The target here is a metallopeptidase family protein, and the binder is a nanobody of 120 residues, numbered straight along the chain.

Target sequence: MFPVSRERFEAAVMQAIEAIPAEFQPYLEDIHFLVADDSGLRLFGLYEGAGVLAETNLPPRITLFKDTHEHFAESWQELETQVRRTLEHEIGHHFQMGEQELPH

Starting binder sequence: DVQLVESGGGLVQAGGSLGLSCAASGTTDGQIRMGWYRQAPGKQREMVATSTNDGSTTYADSAKGRFTISRDNAKNTVYLQMNSLKPEDTAVYYCNYKEVTRSWRLLEYWGQGTQVTVSS

The two are predicted to dock like this:
């Protein structure tokens, strides 16, 4: 377990978003990125949306769960790494809805 | 469900060595971290060493230089070699299994624990 402040966790999320390659950044502008403290289900993240190609009135949402990351990690480096992996995975749902690999 | 089979532990004199092993069965193809935690009487459980199936390892400061964690990915087994043991290493040692599933959920399992006693 590696507890962090909400602000520190949010900073790790923002850094991970900024690290996504520039060619993909325009496709992320419609996504609402959220932090939740407690999942109750031990989820790392959750994508809610219809994918990048869908036309809808509701913006896609990606939620990262702070408590699950804190339980998993034993250091700041492990927490940062897992936040990035979670983010990349959930962004993958936005692009692929189950088929294509994410850029790394 | 994941099952953990711990082995090793026992009584050893100060300065001696001891090996622990933990085998996981019923695992999936997720990102897996296995390791050892210990709890001495009246103390909180603390991390000793961890190994992830991608090859990364982490050690507590109290373990560095004396303990070595290793992993056999084919068997989903981790080993803890403990050298230069001290009376303060006396504790119950627990195997821990953490997995990031394909649905990006955390699964966690604990072993039953094995007693390590270091006498002076």
């Amino acid at each position: 377990m590696f507890p962090v402040s909400r602000e520190r966790f949010e900073a790790a999320v923002m850094q991970a978003i900024e690290a996504i390659p520039a060619e993909f950044q325009p496709y992320l502008e419609d996504i609402h990125f959220l932090v939740a403290d407690d999942s109750g289900l031990r989820l790392f993240g959750l994508y809610e949306g219809a994918g990048v190609l869908a036309e809808t009135n509701l913006p896609p949402r990606i939620t990262l769960f702070k408590d699950t990351h804190e339980h998993f990690a034993e250091s700041w480096q492990e927490l940062e790494t897992q936040v990035r992996r979670t983010l990349e995975h959930e962004i993958g749902h936005h692009f692929q809805m189950g088929e294509q690999e994410l850029p790394h | 469900d994941v099952q953990l089979v711990e082995s090793g532990g026992g009584l050893v004199q100060a300065g001696g060595s001891l090996g622990l092993s933990c085998a996981a069965s019923g695992t999936t193809d997720g990102q897996i971290r296995m390791g050892w935690y210990r709890q001495a009487p009246g103390k909180q459980r603390e991390m000793v060493a961890t190994s992830t199936n991608d090859g990364s390892t982490t050690y507590a400061d109290s373990a560095k230089g004396r303990f070595t964690i290793s992993r056999d990915n084919a068997k989903n087994t981790v080993y803890l070699q403990m050298n230069s043991l001290k009376p303060e290493d006396t504790a119950v040692y627990y195997c821990n299994y953490k997995e990031v599933t394909r649905s990006w959920r955390l699964l966690e399992y604990w072993g039953q624990g094995t007693q390590v006693t270091v006498s002076s």

Nothing below was measured in a lab: the structures and the verdict on every swap alike were computed by a model. Each trial altered the best design so far, called the parent, and a variant became the new parent only if it was predicted to bind better.

The site combines helix residues (T68, H71, F72, E78, Q82, R85, T86, H89) with loop residues (L41 to F44, A73, E74). Greasy F44 and F72 sit among acidic E74 and E78 and basic R42 and R85. H89 begins an HExxH motif, the classic zinc-binding signature of metallopeptidases.

In the starting model, the binder's CDR1 placed R33 against the target's F72 and in a salt bridge with E78, while Q31 hydrogen-bonded to Q82 and R85. In CDR2, D54 paired with R85 and T58 with E78. CDR3 did most of the work: K98, V100, W104, R105, L106 and E108 all touched the target, and the backbones of W104 and L106 hydrogen-bonded to those of F44 and R42.

Trial 1 tested Q31R/L106V, in CDR1 and CDR3. The variant was scored against the parent, and its predicted binding was judged worse, so the parent stayed. The binder's R31 kept a hydrogen bond to the target's Q82 but now sat near R85, another positive charge. V106 kept its backbone bond to R42 but lost side-chain contact with R42, T68 and H71. Like charges and a shorter side chain may both have cost something.

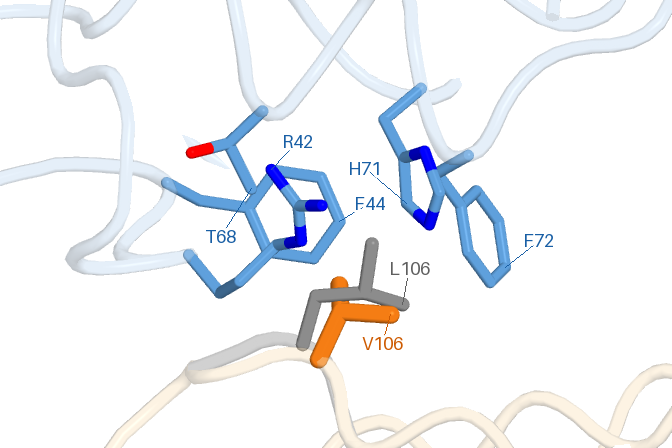
Close-up of L106V with the target's R42, F44, T68, H71 and F72; the old side chain is gray, the new one orange and the target blue. Dashes in these pictures mark polar contacts in a single prediction; the text follows the consensus of the predictions, so the two can differ.

Trial 2 tested K98Y/L106Q, both in CDR3. Together these swaps were predicted to make binding much weaker, and the parent stayed. K98 had lain against the target's H71 and F72 and paired with E74; L106 had filled a pocket lined by F44, T68, H71 and F72. The model could not place the variant reliably, so its new contacts can't be read. A likely factor is polar glutamine replacing a greasy side chain.

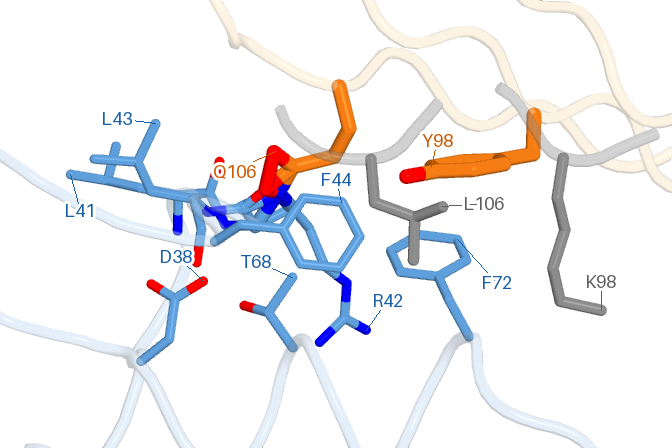
Close-up of K98Y and L106Q, with target residues including R42, F44, T68 and F72.

Trial 3 tested D54E/V100P, in CDR2 and CDR3. According to the prediction, this variant bound the target far worse than the parent, which was kept. D54 had formed a salt bridge with the target's R85, and V100 had nestled against F44 and F72. Again no trustworthy placement emerged. Glutamate keeps the negative charge, so the stiff backbone of proline is the more obvious suspect, though the pair was never separated here.

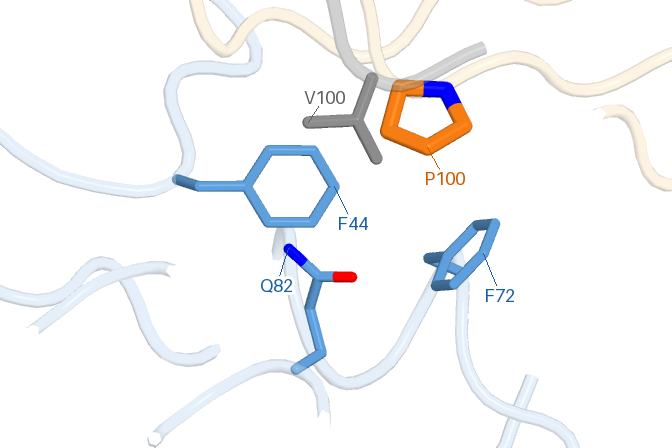
Close-up of V100P with the target's F44, F72 and Q82.

Trial 4 tested R33N/K98S, in CDR1 and CDR3. This one was flagged as probably much looser than the parent, which stayed. Both lost side chains were long and positive: R33 had bridged to the target's E78 and hydrogen-bonded to the backbone of F72, and K98 had paired with E74. The variant's pose was unreliable, but removing two positive charges facing two acids plausibly hurt.

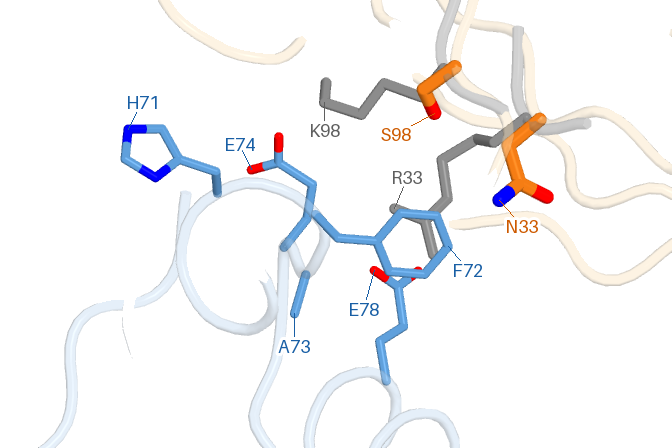
Close-up of R33N and K98S, laid onto the earlier design's pose, with the target's H71, F72, A73, E74 and E78.

Trial 5 tested R33G/W104H, in CDR1 and CDR3. Scored against the parent, the variant was judged a worse binder by the model, and the parent stayed. G33 had no lasting contact with the target. H104 kept the backbone bond to F44 and touched F44, T86 and H89, with a new hydrogen bond to the target's E90, but contact with R85 was gone. The binder's D54 also lost its salt bridge to R85. Losing the charge of R33 opposite E78 probably mattered.

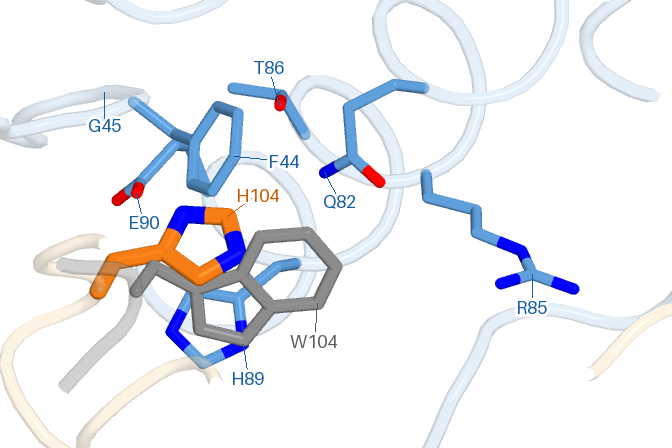
Close-up of W104H with target residues including F44, R85, T86, H89 and E90.

Trial 6 tested R102K/R105D, neighbours in CDR3. The pair was predicted to make binding weaker, so the parent was retained. Residue 102 only grazed the target's H89 before, and K102 did little more, reaching E99 of the target as well. R105 had rested on the target's R42 and L43; D105 made only fleeting contact there. Aspartate is shorter than arginine, which may explain the thinner contact.

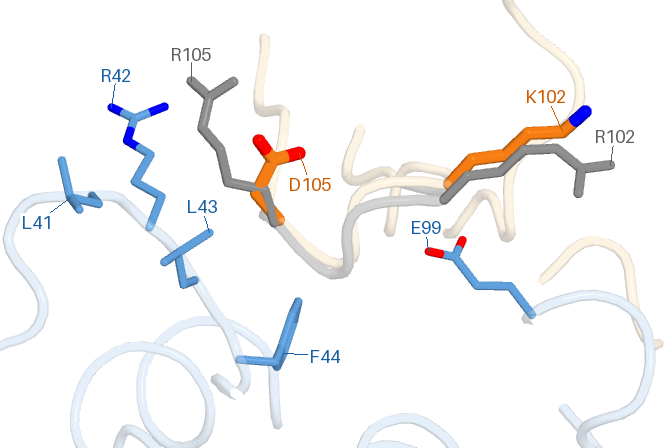
Close-up of R102K and R105D with the target's L41, R42, L43, F44 and E99.

Trial 7 tested E99R/W104G, both in CDR3. By the model's prediction, the variant bound worse than the parent, which stayed. The binder's residue 99 had no steady contact with the target in either form. W104 had covered the target's F44, R85, T86 and H89; G104 kept only the backbone bond to F44. Glycine has no side chain to fill that space, a probable reason for the loss.

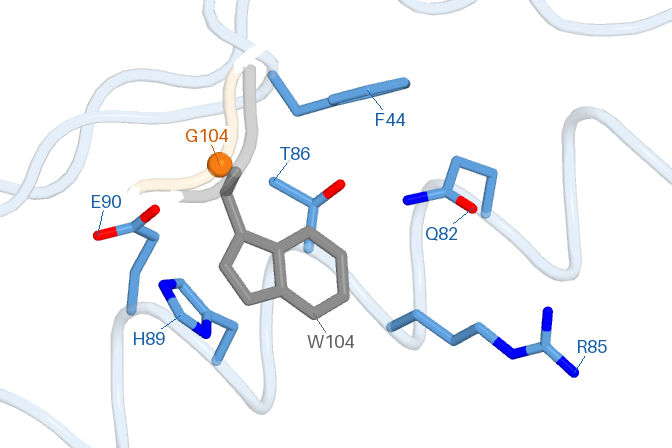
Close-up of W104G with target residues including F44, R85, T86 and H89.

Trial 8 tested W104G/R105Q, again in CDR3. The model flagged it as probably looser than the parent, and the parent stayed. G104 once more held only the backbone bond to the target's F44. Q105 stayed on L43 and its side chain gained a hydrogen bond to the backbone of L41, while contact with R42 went. That new bond evidently did not offset the rest, perhaps because of the emptied space at 104.

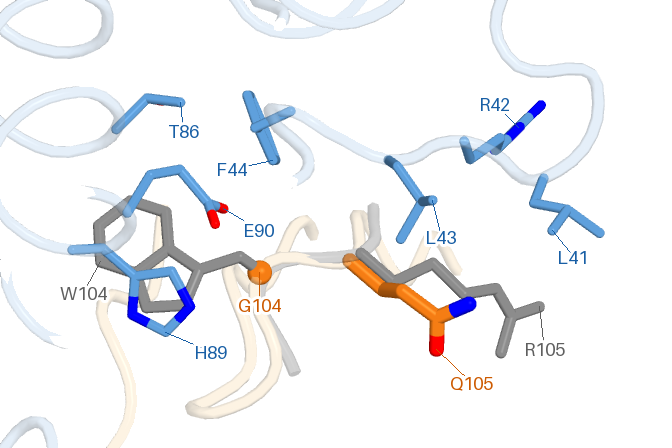
Close-up of W104G and R105Q with target residues including L41, R42, L43, F44 and H89.

Trial 9 tested R102P/W104M, in CDR3. Scored against the parent, the variant was judged the better binder in the prediction and became the new parent. P102 still only brushed the target's H89. M104 kept the backbone bond to F44 and touched F44 and H89, but gave up R85 and T86. The contacts, being fewer, do not explain the gain, and the two swaps were not separated.

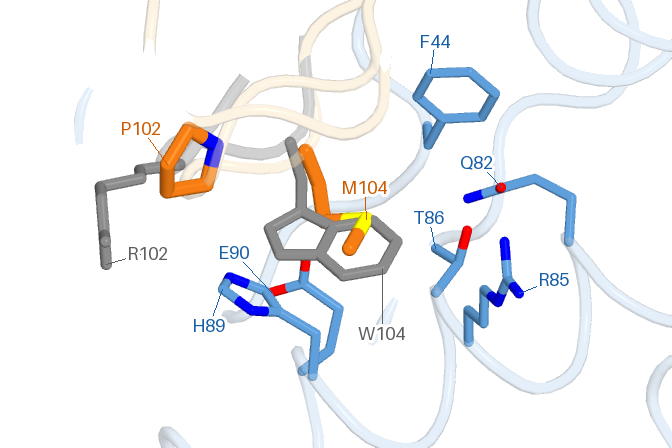
Close-up of R102P and W104M with target residues including F44, R85, T86 and H89.

Trial 10 tested R33V/K98I, in CDR1 and CDR3. These swaps were predicted to make binding much weaker, and the parent stayed. R33 had bridged to the target's E78, and K98 had lain on H71 and F72. No dependable pose came back. Both replacements are greasy and uncharged, and neither can answer the acids nearby, which probably counted against them.

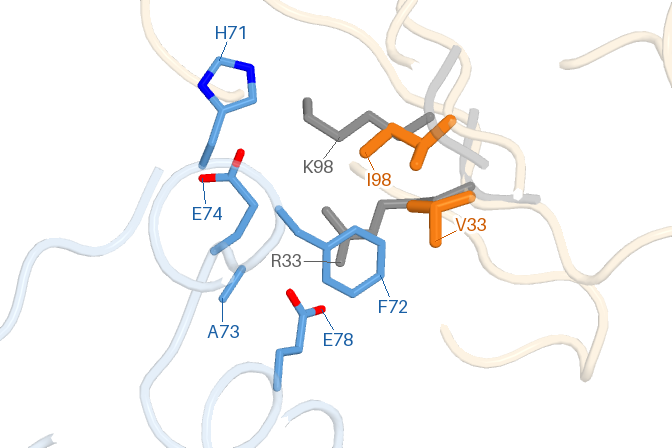
Close-up of R33V and K98I, laid onto the earlier design's pose, with the target's H71, F72, A73, E74 and E78.

Trial 11 tested D54E/S56N, both in CDR2. According to the prediction, this variant bound the target better than the parent, and it was carried forward. In the parent, D54 had only skimmed the target's R85; E54 formed a salt bridge with it. N56 came into light contact with E78, where S56 had none. Glutamate carries the same charge on a longer side chain, which may have helped it reach, though S56N may share the credit.

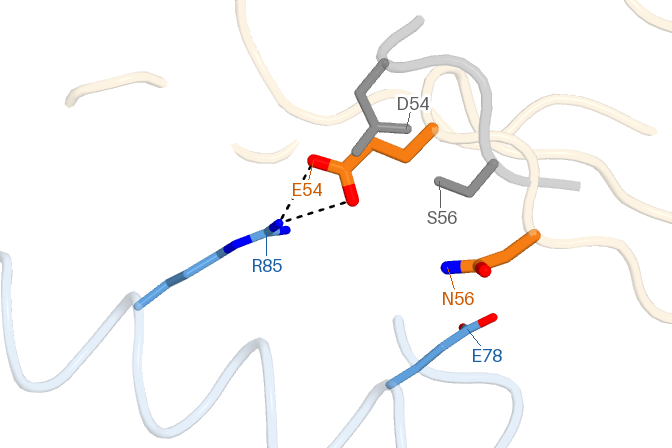
Close-up of D54E and S56N with the target's E78 and R85.

Trial 12 tested M104G/R105Q, in CDR3 of the new parent. It was flagged as probably looser than the parent, which stayed. M104 had touched the target's H89; G104 retained only the backbone bond to F44. Q105 kept its place on L43, and its side chain again hydrogen-bonded to the backbone of L41. The missing side chain at 104 is again a reasonable suspect.

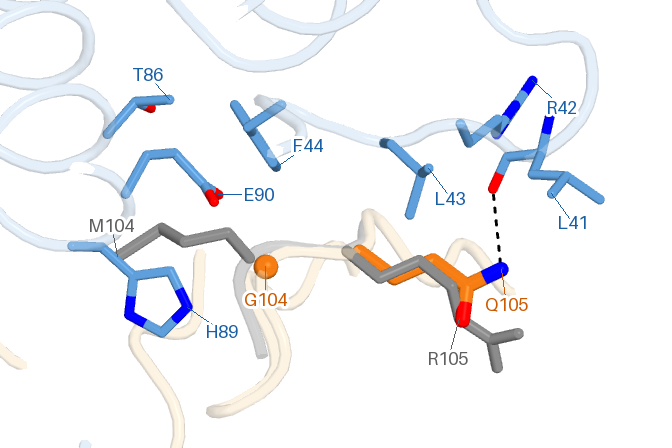
Close-up of M104G and R105Q with target residues including L41, L43, F44 and H89.

Trial 13 tested N56H/P102S, in CDR2 and CDR3. The model scored the variant against the parent and judged its binding worse, so the parent stayed. H56 lost the slight contact with the target's E78. S102 gained a hydrogen bond from its backbone to H89, and M104 picked up F44 and T86. The contacts, on balance, do not explain the verdict.

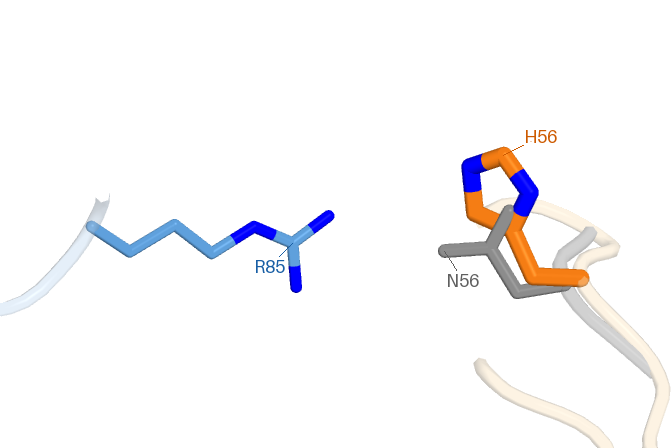
Close-up of N56H, with the old binder laid onto the new pose, near the target's R85.

Trial 14 tested P102R/M104I, in CDR3. The pair was predicted to make binding much weaker, and the parent stayed. R102 grazed the target's H89 much as P102 had. I104 kept the backbone bond to F44 and touched F44, T86 and H89, more than M104 did. The contacts therefore do not account for so large a drop.

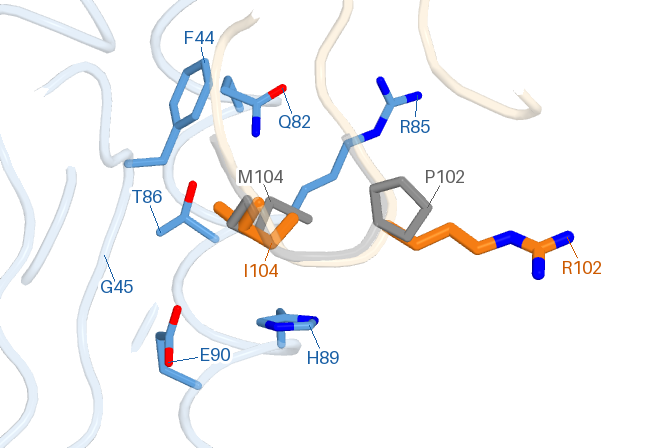
Close-up of P102R and M104I with target residues including F44, R85, T86 and H89.

Trial 15 tested T50R/L106I, in CDR2 and CDR3. In the prediction, this variant bound far worse than the parent, which was kept. T50 had made slight contact with the target's E74, and L106 had filled the pocket around F44, T68, H71 and F72. The variant could not be placed with confidence. Isoleucine matches leucine in size and greasiness but branches differently, so shape may matter at 106.

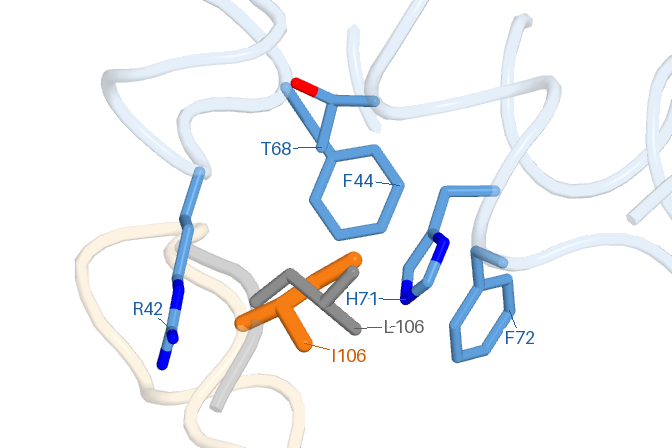
Close-up of L106I with the target's R42, F44, T68, H71 and F72.

Trial 16 tested Q31A/K98I, in CDR1 and CDR3. The model flagged it as probably looser than the parent, and the parent stayed. Q31 had hydrogen-bonded to the target's R85; A31 made no steady contact. I98 held on to F72 but lost H71, and V100 let go of F72. Alanine is probably too small to reach the target from position 31.

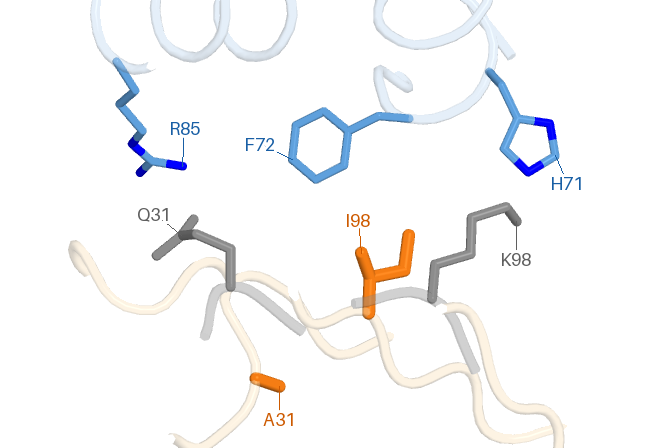
Close-up of Q31A and K98I with the target's H71, F72 and R85.

Trial 17 tested Q31L/M104F, in CDR1 and CDR3. Scored against the parent, the variant was judged to bind better, again as a prediction, and became the new parent. L31 gave up the bond to the target's R85 and settled on F72. F104 kept the backbone bond to F44 and spread over F44, R85, T86 and H89, where M104 had touched only H89. Added greasy contact at both positions may explain the gain, but neither swap was isolated.

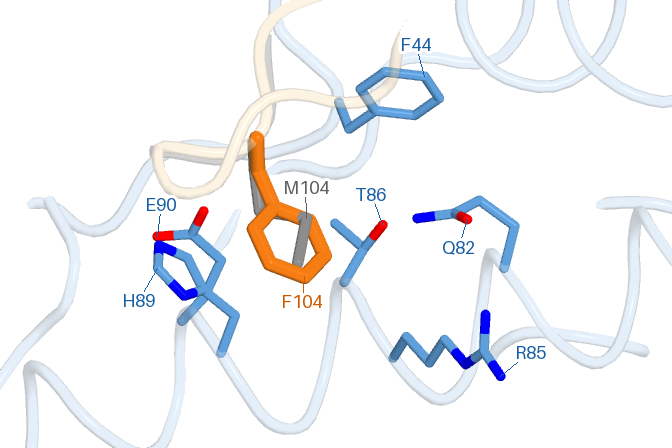
Close-up of M104F with target residues including F44, R85, T86 and H89.

Trial 18 tested V100T/F104M, in CDR3. The swaps were predicted to make binding weaker, so the parent stayed. T100 kept the target's F44 but lost F72 and Q82; M104 kept T86 and H89 but lost side-chain contact with F44 and R85. Threonine is more polar than valine, and methionine lacks an aromatic ring, so either could have contributed.

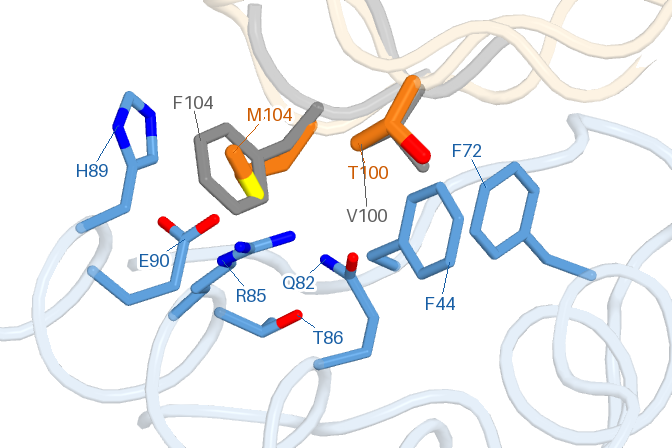
Close-up of V100T and F104M with target residues including F44, F72, R85 and H89.

Trial 19 tested T50I/E108G, in CDR2 and CDR3. According to the prediction, the variant bound far worse than the parent, which stayed. T50 had only slight contact with the target's E74, whereas E108 hydrogen-bonded to H71 and lay against it. The new pose was unreliable, but glycine has no side chain to replace that bond, a likely part of the loss.

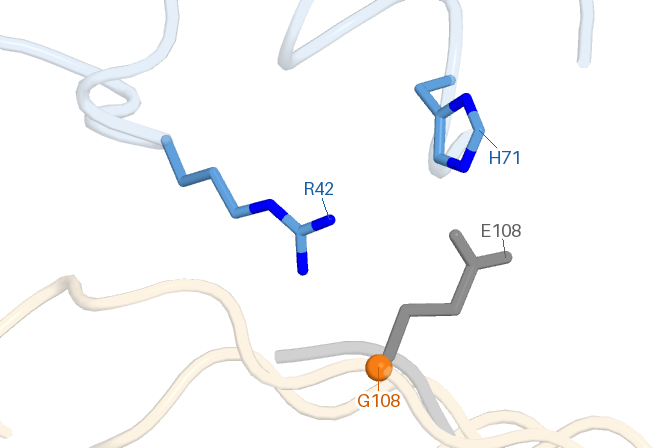
Close-up of E108G, laid onto the earlier design's pose, with the target's R42 and H71.

The best design was therefore the parent from trial 17, carrying Q31L, D54E, S56N, R102P and W104F. It was predicted to bind far better than the start.

Final binder sequence: DVQLVESGGGLVQAGGSLGLSCAASGTTDGLIRMGWYRQAPGKQREMVATSTNEGNTTYADSAKGRFTISRDNAKNTVYLQMNSLKPEDTAVYYCNYKEVTPSFRLLEYWGQGTQVTVSS

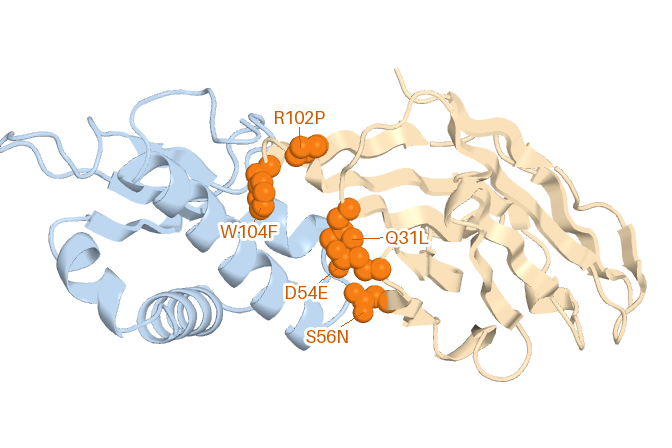
The whole final complex, target pale blue and binder pale orange, with the side chains that differ from the start as orange spheres.

What the predictions favor is a greasy CDR3 centre ringed by well-placed charges. Position 104 wants a large side chain over the target's F44 and H89: phenylalanine and methionine appeared in the improved designs, while glycine, histidine and isoleucine appeared only in poorer ones. Position 106 wants leucine; valine, isoleucine and glutamine all came with losses. Valine suits 100, against F44 and F72, better than proline or threonine seemed to.

Among the charges, R33 faces the target's E78, and every variant without it fared worse. K98 is best kept too, near H71 and F72. A glutamate at 54 can reach R85, and E108 can bond to H71. Leucine at 31 looks useful against F72, while arginine there meets R85, a like charge. Arginine at 105 is the safer choice, since aspartate and glutamine came only with losses.

Things to avoid are small or polar residues in the greasy centre, and loss of the positive charges facing E74 and E78. Every trial paired two swaps, so these lessons about single positions remain inferences, and the benefits of P102 and N56 are the least certain.